Client: My target is a calponin-homology domain of human plastin-3, an actin-bundling protein.

Its sequence is: LSPEELLLRWANFHLENSGWQKINNFSADIKDSKAYFHLLNQIAPKGQKEGEPRIDINMSGFNETDDLKRAESMLQQADKLGCRQFVTPADVVSGNPKLNLAFVANLFNKYP

My starting antibody Fv is: VH: QVQLVQSGAEVKKPGASVKVSCKASGYTFTIFFLNWMRQAPGQGLEWMGWILPIISGATYADKFQGRVTFTLDTSISTAYMELSRLRSDDTAVYYCARLLEFSTDPAYWGQGTLVTVSS VL: DVVMTQSPLSLPVTLGQPASISCRSSQSLRLAGGTNYLHWYLQKPGQSPQLLIYLASNRASGVPDRFSGSGSGTDFTLKISRVEAEDVGVYYCMQDAGLLDTFGQGTKLEIK

Modelled complex:
Amino acid sequence: LSPEELLLRWANFHLENSGWQKINNFSADIKDSKAYFHLLNQIAPKGQKEGEPRIDINMSGFNETDDLKRAESMLQQADKLGCRQFVTPADVVSGNPKLNLAFVANLFNKYP
Amino acid sequence: QVQLVQSGAEVKKPGASVKVSCKASGYTFTIFFLNWMRQAPGQGLEWMGWILPIISGATYADKFQGRVTFTLDTSISTAYMELSRLRSDDTAVYYCARLLEFSTDPAYWGQGTLVTVSS
Amino acid sequence: DVVMTQSPLSLPVTLGQPASISCRSSQSLRLAGGTNYLHWYLQKPGQSPQLLIYLASNRASGVPDRFSGSGSGTDFTLKISRVEAEDVGVYYCMQDAGLLDTFGQGTKLEIK
């Protein structure tokens, strides 16, 4: 099972639970950052268990019409999770497959 | 202050294996790709692959698939490249490098390790 | 793999004169949003390669302004406005637009 296949299954588990559509790749399908907003919101600790912090994902940037600004807003939310690594906003919008794979891998490593 | 320090030169016979180390310092080892390249005498640079330490996941160039393995010891921030079934045309300087991953970050290369394969 | 083709492979230049190096890729390196994942390295005699230009046109820190990069998509150019003795070495273009990286064959610049 490739790392990409593993991470796609994990991401799609969360995306389906959020009511968002499935993705087939970490390149074309994440360029608008919208799947990433949903993924971050799903994996962020909710403060429901003993000792679990509450980290709120601000979804207001989801509606930003400029792709680069939307990616920047998404990465500001990833930063709250300690996961702003591997990609700039331009790397997200470009759909660079290597860099976006690493971004998702880091999310999985910290919030499996 | 980022440094990549590689192990010393090696002389090997055909059919053997070599394992080159690359010790990283001055940055968080786990969150950057580490690349391996080689350069045969008088020839150009050839990319061999990368490893992403945070998931211990590696990708290899097709030419090296099946002969090369990238491994890690994260406790000492060290990466390893092992090339098996050596041939004389594997004689080269081998480099590890942290290539550009954030558009503003510089690239850092190790000093290179000469591997000589001769009978 | 994306094939990177440099020309010329050997470039003798008179001190103080301009130099120009071409790099062509078998696939577009311009991804969505317009970012070109093409970089230039210089390997001076006896040294490890050093980054000169990243993302087609941005000079790396400490690189003199006589170096410039241009191009988009499949065709890229590195220019040196006035060659100095310290510019001797082998110049490589490199792409990281996908999961696999590739280097051009190199262009050896020497003073004639």

What is the site like?

Consultant: It is mostly helical, spanning A90 to N109, with P3, E4, L7 and the loop residues K31, Q85 and F86 alongside. Target residues have no prefix, while H: and L: mark the binder's heavy and light chains, each numbered sequentially. All structures and binding effects here are computed estimates, untested by experiment. Each variant builds on the best design so far, called the reference, and is compared with it.

Client: What do L:A32G and L:G33L do? The alanine rests against K31 and S94, and the glycine grazes V93.

Consultant: Together they are predicted to improve binding slightly, making this the reference. L:G32 forms a backbone-to-backbone hydrogen bond with S94, and L:L33 covers A90, V93 and S94. A closer-fitting loop or more buried nonpolar surface could be responsible.

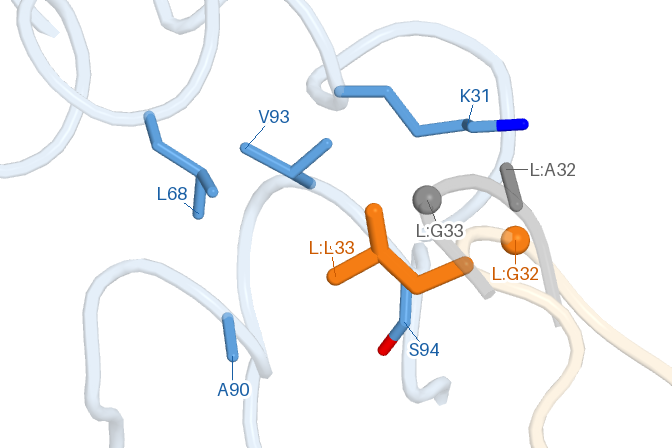
L:A32G and L:G33L beside K31, A90, V93 and S94, with old side chains gray, new ones orange and target residues blue. Dashes in these pictures mark polar contacts in a single prediction; a bond that most other predictions lack is treated as absent in the text.

Client: How about L:G32L, L:Y37S and L:G98F? L:G32 has that S94 bond, the tyrosine hydrogen-bonds to N96, and L:G98 skims P97 and K98.

Consultant: Predicted binding is weaker, so the reference stays. The leucine keeps the backbone bond and touches K31 and S94, but the serine loses N96 and the phenylalanine adds little contact. Losing N96 may matter, though the mutations aren't separated.

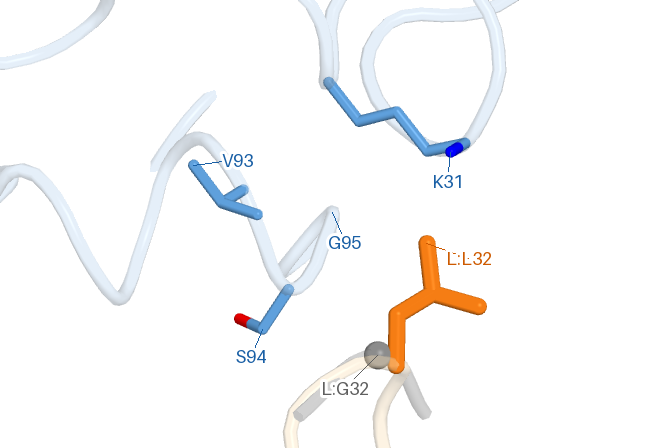
L:G32L with K31, V93, S94 and G95.

Client: And H:I31Q, L:L31D and L:T35I? H:I31 lies against F86, L:L31 brushes S94 through P97, and L:T35 has no stable contact.

Consultant: Computed binding goes up slightly, and all three carry forward. The glutamine still meets F86, the aspartate settles against S94, and L:I35 stays off the target. The L:G32 backbone bond drops out here, so the contacts don't readily explain the gain.

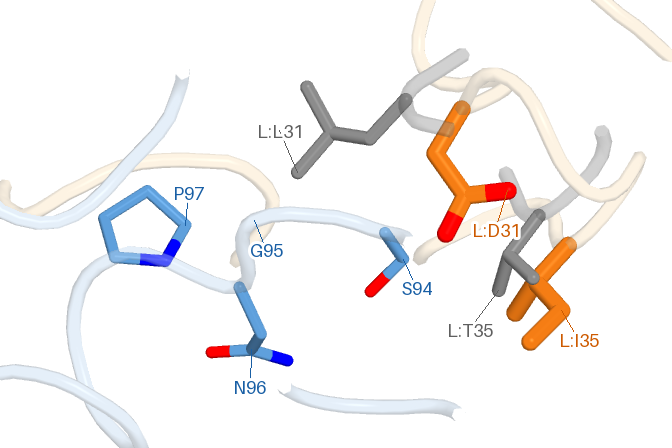
L:L31D and L:T35I with S94, G95, N96 and P97.

Client: What happens with H:G57A and H:E101G? The glycine lightly touches P3, as the glutamate does K98 and L99.

Consultant: That variant is inferior by the score and is dropped. The alanine sits more firmly on P3, while H:G101 only grazes L99. Removing an acidic side chain near K98, or loosening CDR-H3, might be costly, but the alanine could also contribute.

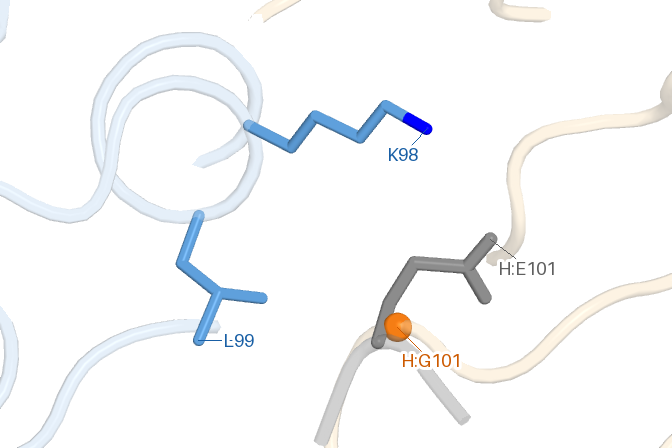
H:E101G near K98 and L99.

Client: H:L100 makes no lasting contact with the target. What does H:L100P do?

Consultant: Predicted affinity is about the same, and leucine stays. Proline makes no steady contact either, and CDR-H3 seems to tolerate its more restricted backbone.

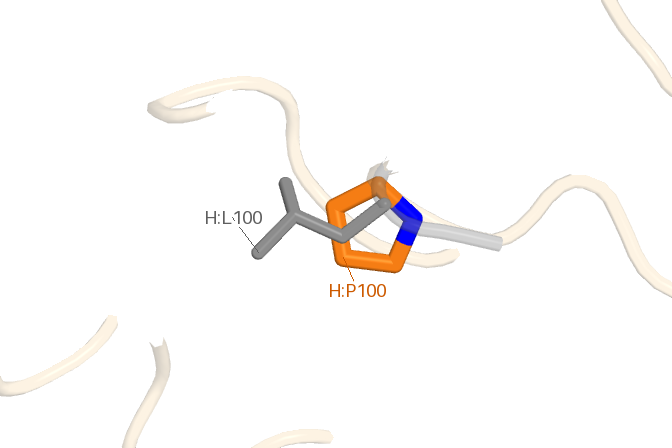
H:L100P, with no target residue near enough to draw.

Client: And L:A97V, where the alanine just reaches P97?

Consultant: Computed binding hardly moves, so it isn't kept. Valine touches P97 just as faintly, suggesting that its extra carbons find little to bury against.

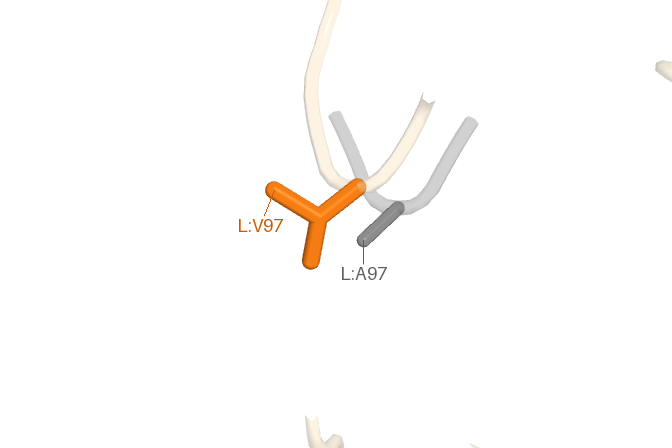
L:A97V, with no target residue within drawing range.

Client: L:D101 forms a salt bridge with K98. What about L:D101K?

Consultant: It is predicted to impair binding severely and is discarded. The complex can't be modeled with confidence, so there are no new contacts to describe. Reversing the charge probably turns attraction to K98 into repulsion.

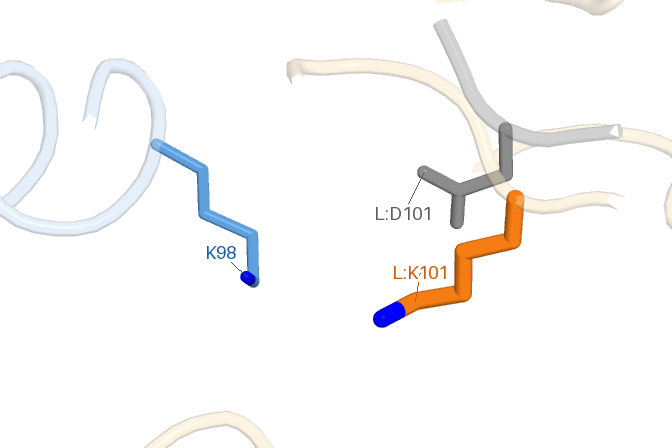
L:D101K with the target's K98.

Client: What of H:F33M? That ring lies against K98 and A102.

Consultant: Predicted affinity decreases sharply, and phenylalanine stays. Methionine retains K98 but loses A102. Both side chains are hydrophobic, so the rigid, flat ring likely supplies a fit that a flexible chain cannot.

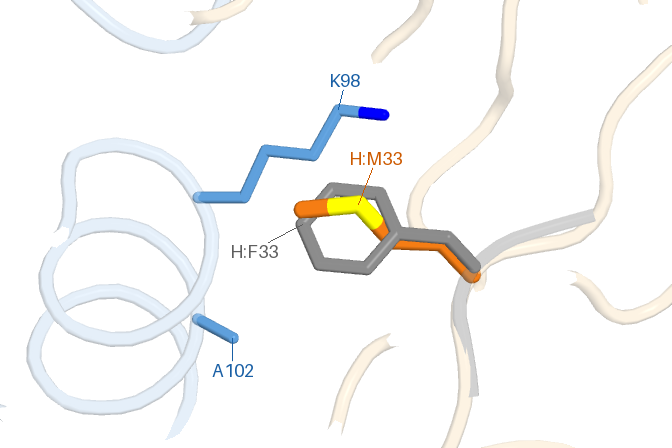
H:F33M beside K98 and A102.

Client: H:L52 also contacts A102. How does H:L52M fare?

Consultant: It is level with the reference by the score and isn't adopted. Methionine reaches the target's L101 and A105 as well as A102. The cost of ordering a flexible side chain may offset that wider contact.

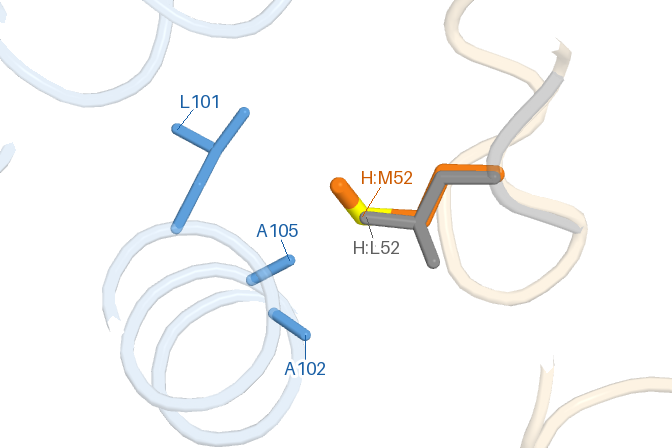
H:L52M with the target's L101, A102 and A105.

Client: What about L:Y37R? In this reference the tyrosine only brushes S94 and N96.

Consultant: Predicted binding is slightly stronger, and arginine joins the reference. It merely grazes N96, while elsewhere H:E101 comes against K98 and H:I54 trades N109 for F86. The benefit may be indirect, since no new local bond accounts for it.

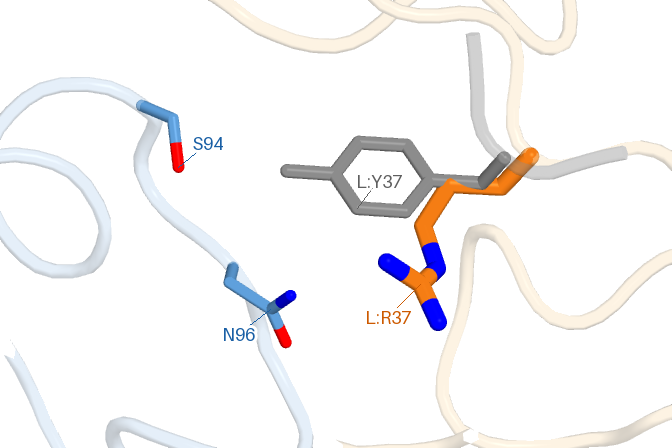
L:Y37R near S94 and N96.

Client: And H:Q31T, with the glutamine now in faint contact with Q85 and F86?

Consultant: There is no appreciable change in computed binding, so glutamine remains. Threonine sits more closely against F86, but that contact seems to be worth little from this position.

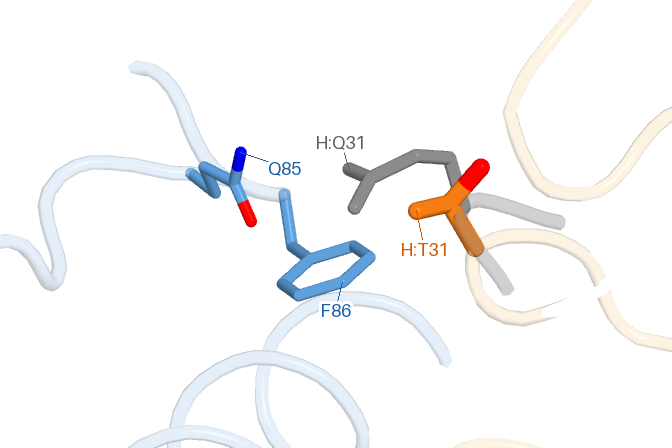
H:Q31T beside Q85 and F86.

Client: H:F102 rests on the target's F86 and L99. What does H:F102G do?

Consultant: Predicted affinity increases, and this becomes the reference. Glycine scarcely reaches L99, but neighboring H:E101 gains a backbone hydrogen bond to N96 while giving up its packing and salt bridge with K98. Removing the ring may let CDR-H3 adopt a more favorable backbone path, outweighing the lost contacts.

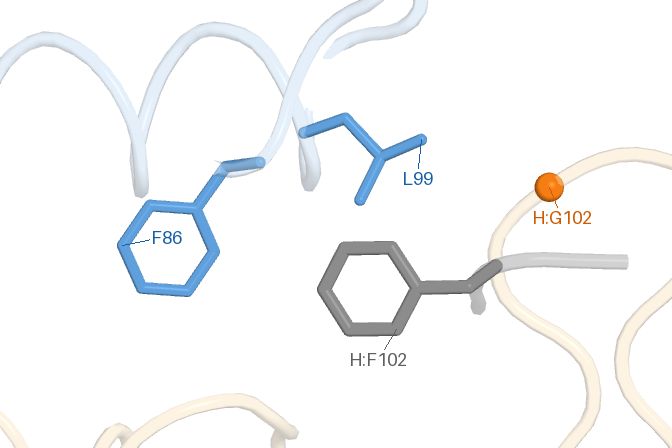
H:F102G with the target's F86 and L99.

Client: How about H:I55L with L:D31Y? The isoleucine contacts A105, and the aspartate S94.

Consultant: Computed binding goes down, so neither is kept. The leucine spreads over P3, L7, A105 and F108, and the tyrosine over S94 through P97, while H:I54 loses N109. Broader contact may come with strain or unfavorable burial of polar groups, and either mutation could be responsible.

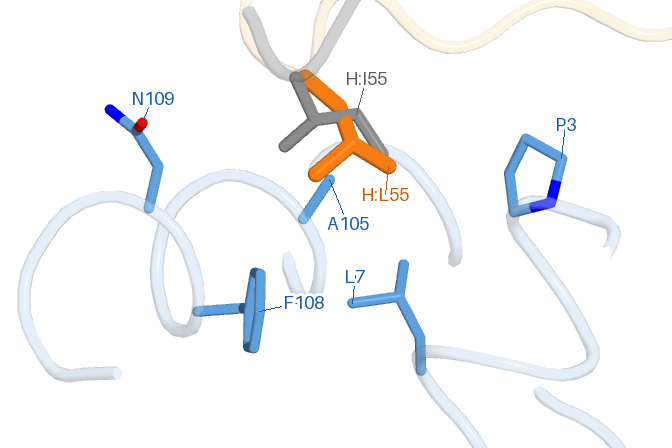
H:I55L among P3, L7, A105, F108 and N109.

Client: L:R37 has only a glancing contact with N96. What happens with L:R37Q?

Consultant: Predicted binding is essentially unchanged, and arginine stays. Glutamine has no stable contact, and H:E101 swaps its N96 bond for the K98 salt bridge. A positive charge at L:37 therefore seems unnecessary.

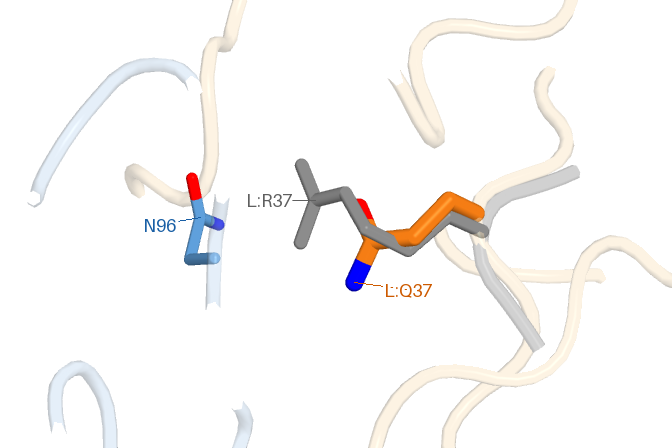
L:R37Q with N96.

Client: What about H:T30F, H:L52M and H:E101I? The threonine skims F86, the leucine meets A102, and the glutamate touches L99 and bonds to N96 through the backbone.

Consultant: The combination is predicted to impair binding and is set aside. H:F30 has no steady contact, and H:M52 again adds L101 and A105. H:I101 keeps the backbone bond and lies against K98 and L99. Since H:L52M alone is neutral in an earlier reference, suspicion falls on the others, perhaps on the loss of negative charge near K98.

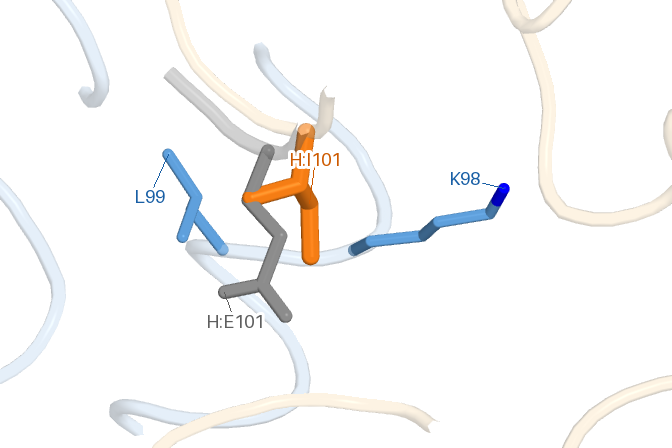
H:E101I beside K98 and L99.

Client: And H:L34M, where the leucine doesn't consistently touch the target?

Consultant: Predicted affinity holds steady, and the reference stands. Methionine also stays clear of the target, as might be expected for a conservative swap at a position that usually faces the antibody's core.

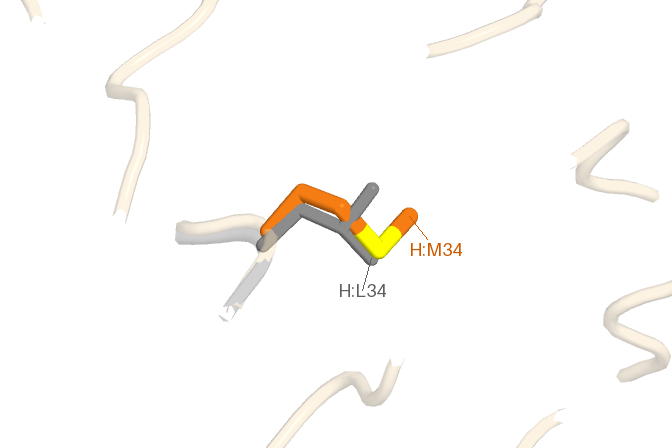
H:L34M, with no target residue close enough to show.

Client: L:L33 covers A90, V93 and S94. What does L:L33S do?

Consultant: The two designs are comparable by the score, so leucine is retained. Serine keeps only S94, while L:G32 gains a backbone hydrogen bond to K31. That bond may compensate, or the leucine's nonpolar contacts may count for little.

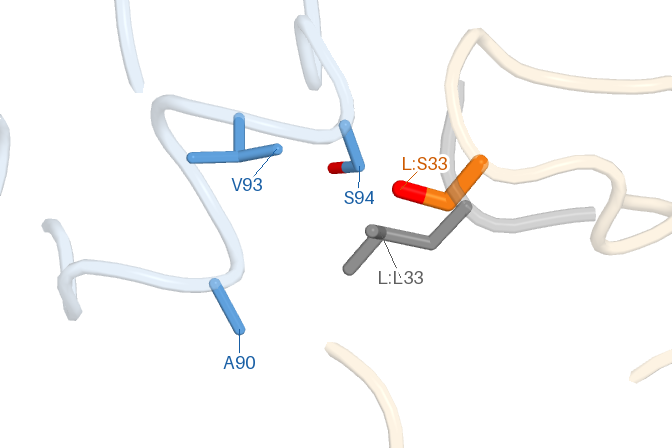
L:L33S beside A90, V93 and S94.

Client: How do H:Q31N and L:A97L fare? The glutamine grazes Q85 and F86, and the alanine P97.

Consultant: Computed binding stays about where it is, and neither carries forward. Asparagine hydrogen-bonds to Q85, while leucine still only brushes P97. An exposed hydrogen bond often gains little because it replaces bonds to water, which may apply here.

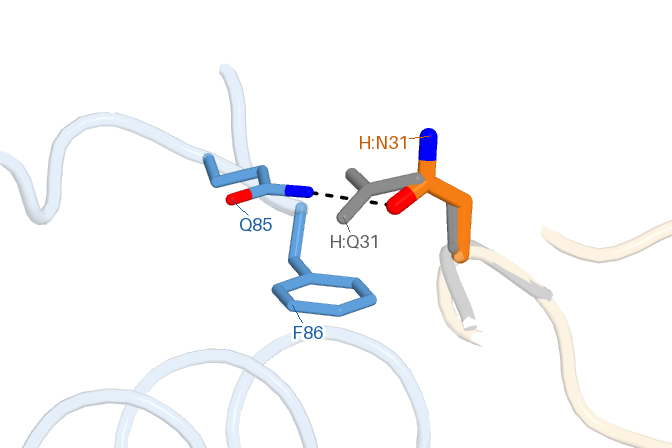
H:Q31N near Q85 and F86.

Client: And H:Q31I with L:L33D? The glutamine has those same light contacts, and the leucine lies across A90, V93 and S94.

Consultant: Predicted affinity decreases, leaving the reference in place. Isoleucine meets F86. Aspartate hydrogen-bonds to the S94 backbone but loses A90 and V93, while L:D31 loses its S94 contact and L:G32 its S94 bond. A charge beside a nonpolar patch and near L:D31 may unsettle the loop, though this variant doesn't isolate it.

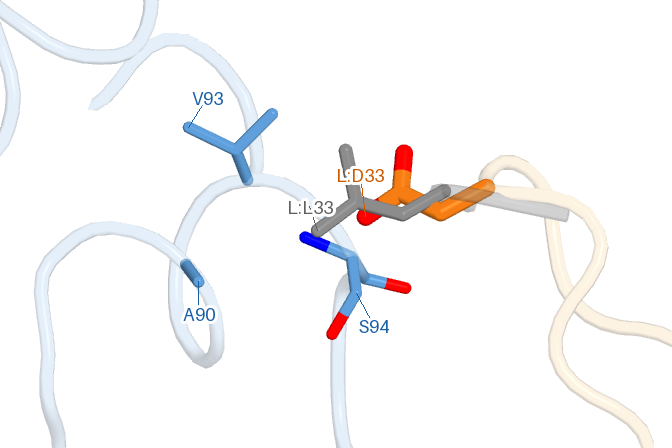
L:L33D with A90, V93 and S94.

Client: Which design is best overall?

Consultant: It is the reference established by H:F102G, which also carries H:I31Q, L:L31D, L:A32G, L:G33L, L:T35I and L:Y37R. Its predicted binding is far stronger than the starting design's, and its interface is modeled with confidence.

Its sequence is: VH: QVQLVQSGAEVKKPGASVKVSCKASGYTFTQFFLNWMRQAPGQGLEWMGWILPIISGATYADKFQGRVTFTLDTSISTAYMELSRLRSDDTAVYYCARLLEGSTDPAYWGQGTLVTVSS VL: DVVMTQSPLSLPVTLGQPASISCRSSQSLRDGLGINRLHWYLQKPGQSPQLLIYLASNRASGVPDRFSGSGSGTDFTLKISRVEAEDVGVYYCMQDAGLLDTFGQGTKLEIK

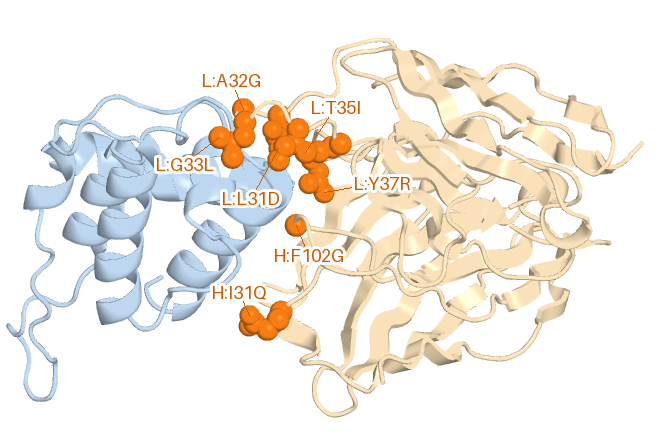
The whole final complex, with the target pale blue, the binder pale orange and side chains that differ from the start as orange spheres.

Client: So what does this target want from a binder?

Consultant: The predictions most clearly favor an acidic side chain at L:101 to pair with K98, and an aromatic ring at H:33 against K98 and A102. Reversing that charge or replacing that ring with methionine greatly weakens predicted binding.

Around them, the modeled interface is largely hydrophobic. H:W50 meets P3 and L101, H:L52 meets A102, H:I54 spans F86, N106 and N109, H:I55 covers A105, and L:L99 lies against E4, P97 and K98. No variant changes H:W50, H:I54 or L:L99, so their importance is inferred from contacts alone.

The predictions also favor glycine at H:102 and, less certainly, at L:32, where the loops make backbone hydrogen bonds to N96 and S94 respectively. They lean toward glutamate at H:101 and an uncharged residue at L:33, and against pairing H:I55L with L:D31Y, although those penalties come from combined mutations. Arginine has a slight edge over tyrosine at L:37, with glutamine comparable to arginine, while H:31 and L:97 accept several side chains. Avoid adding bulk simply to touch more of the target, since wider contact repeatedly fails to raise predicted affinity.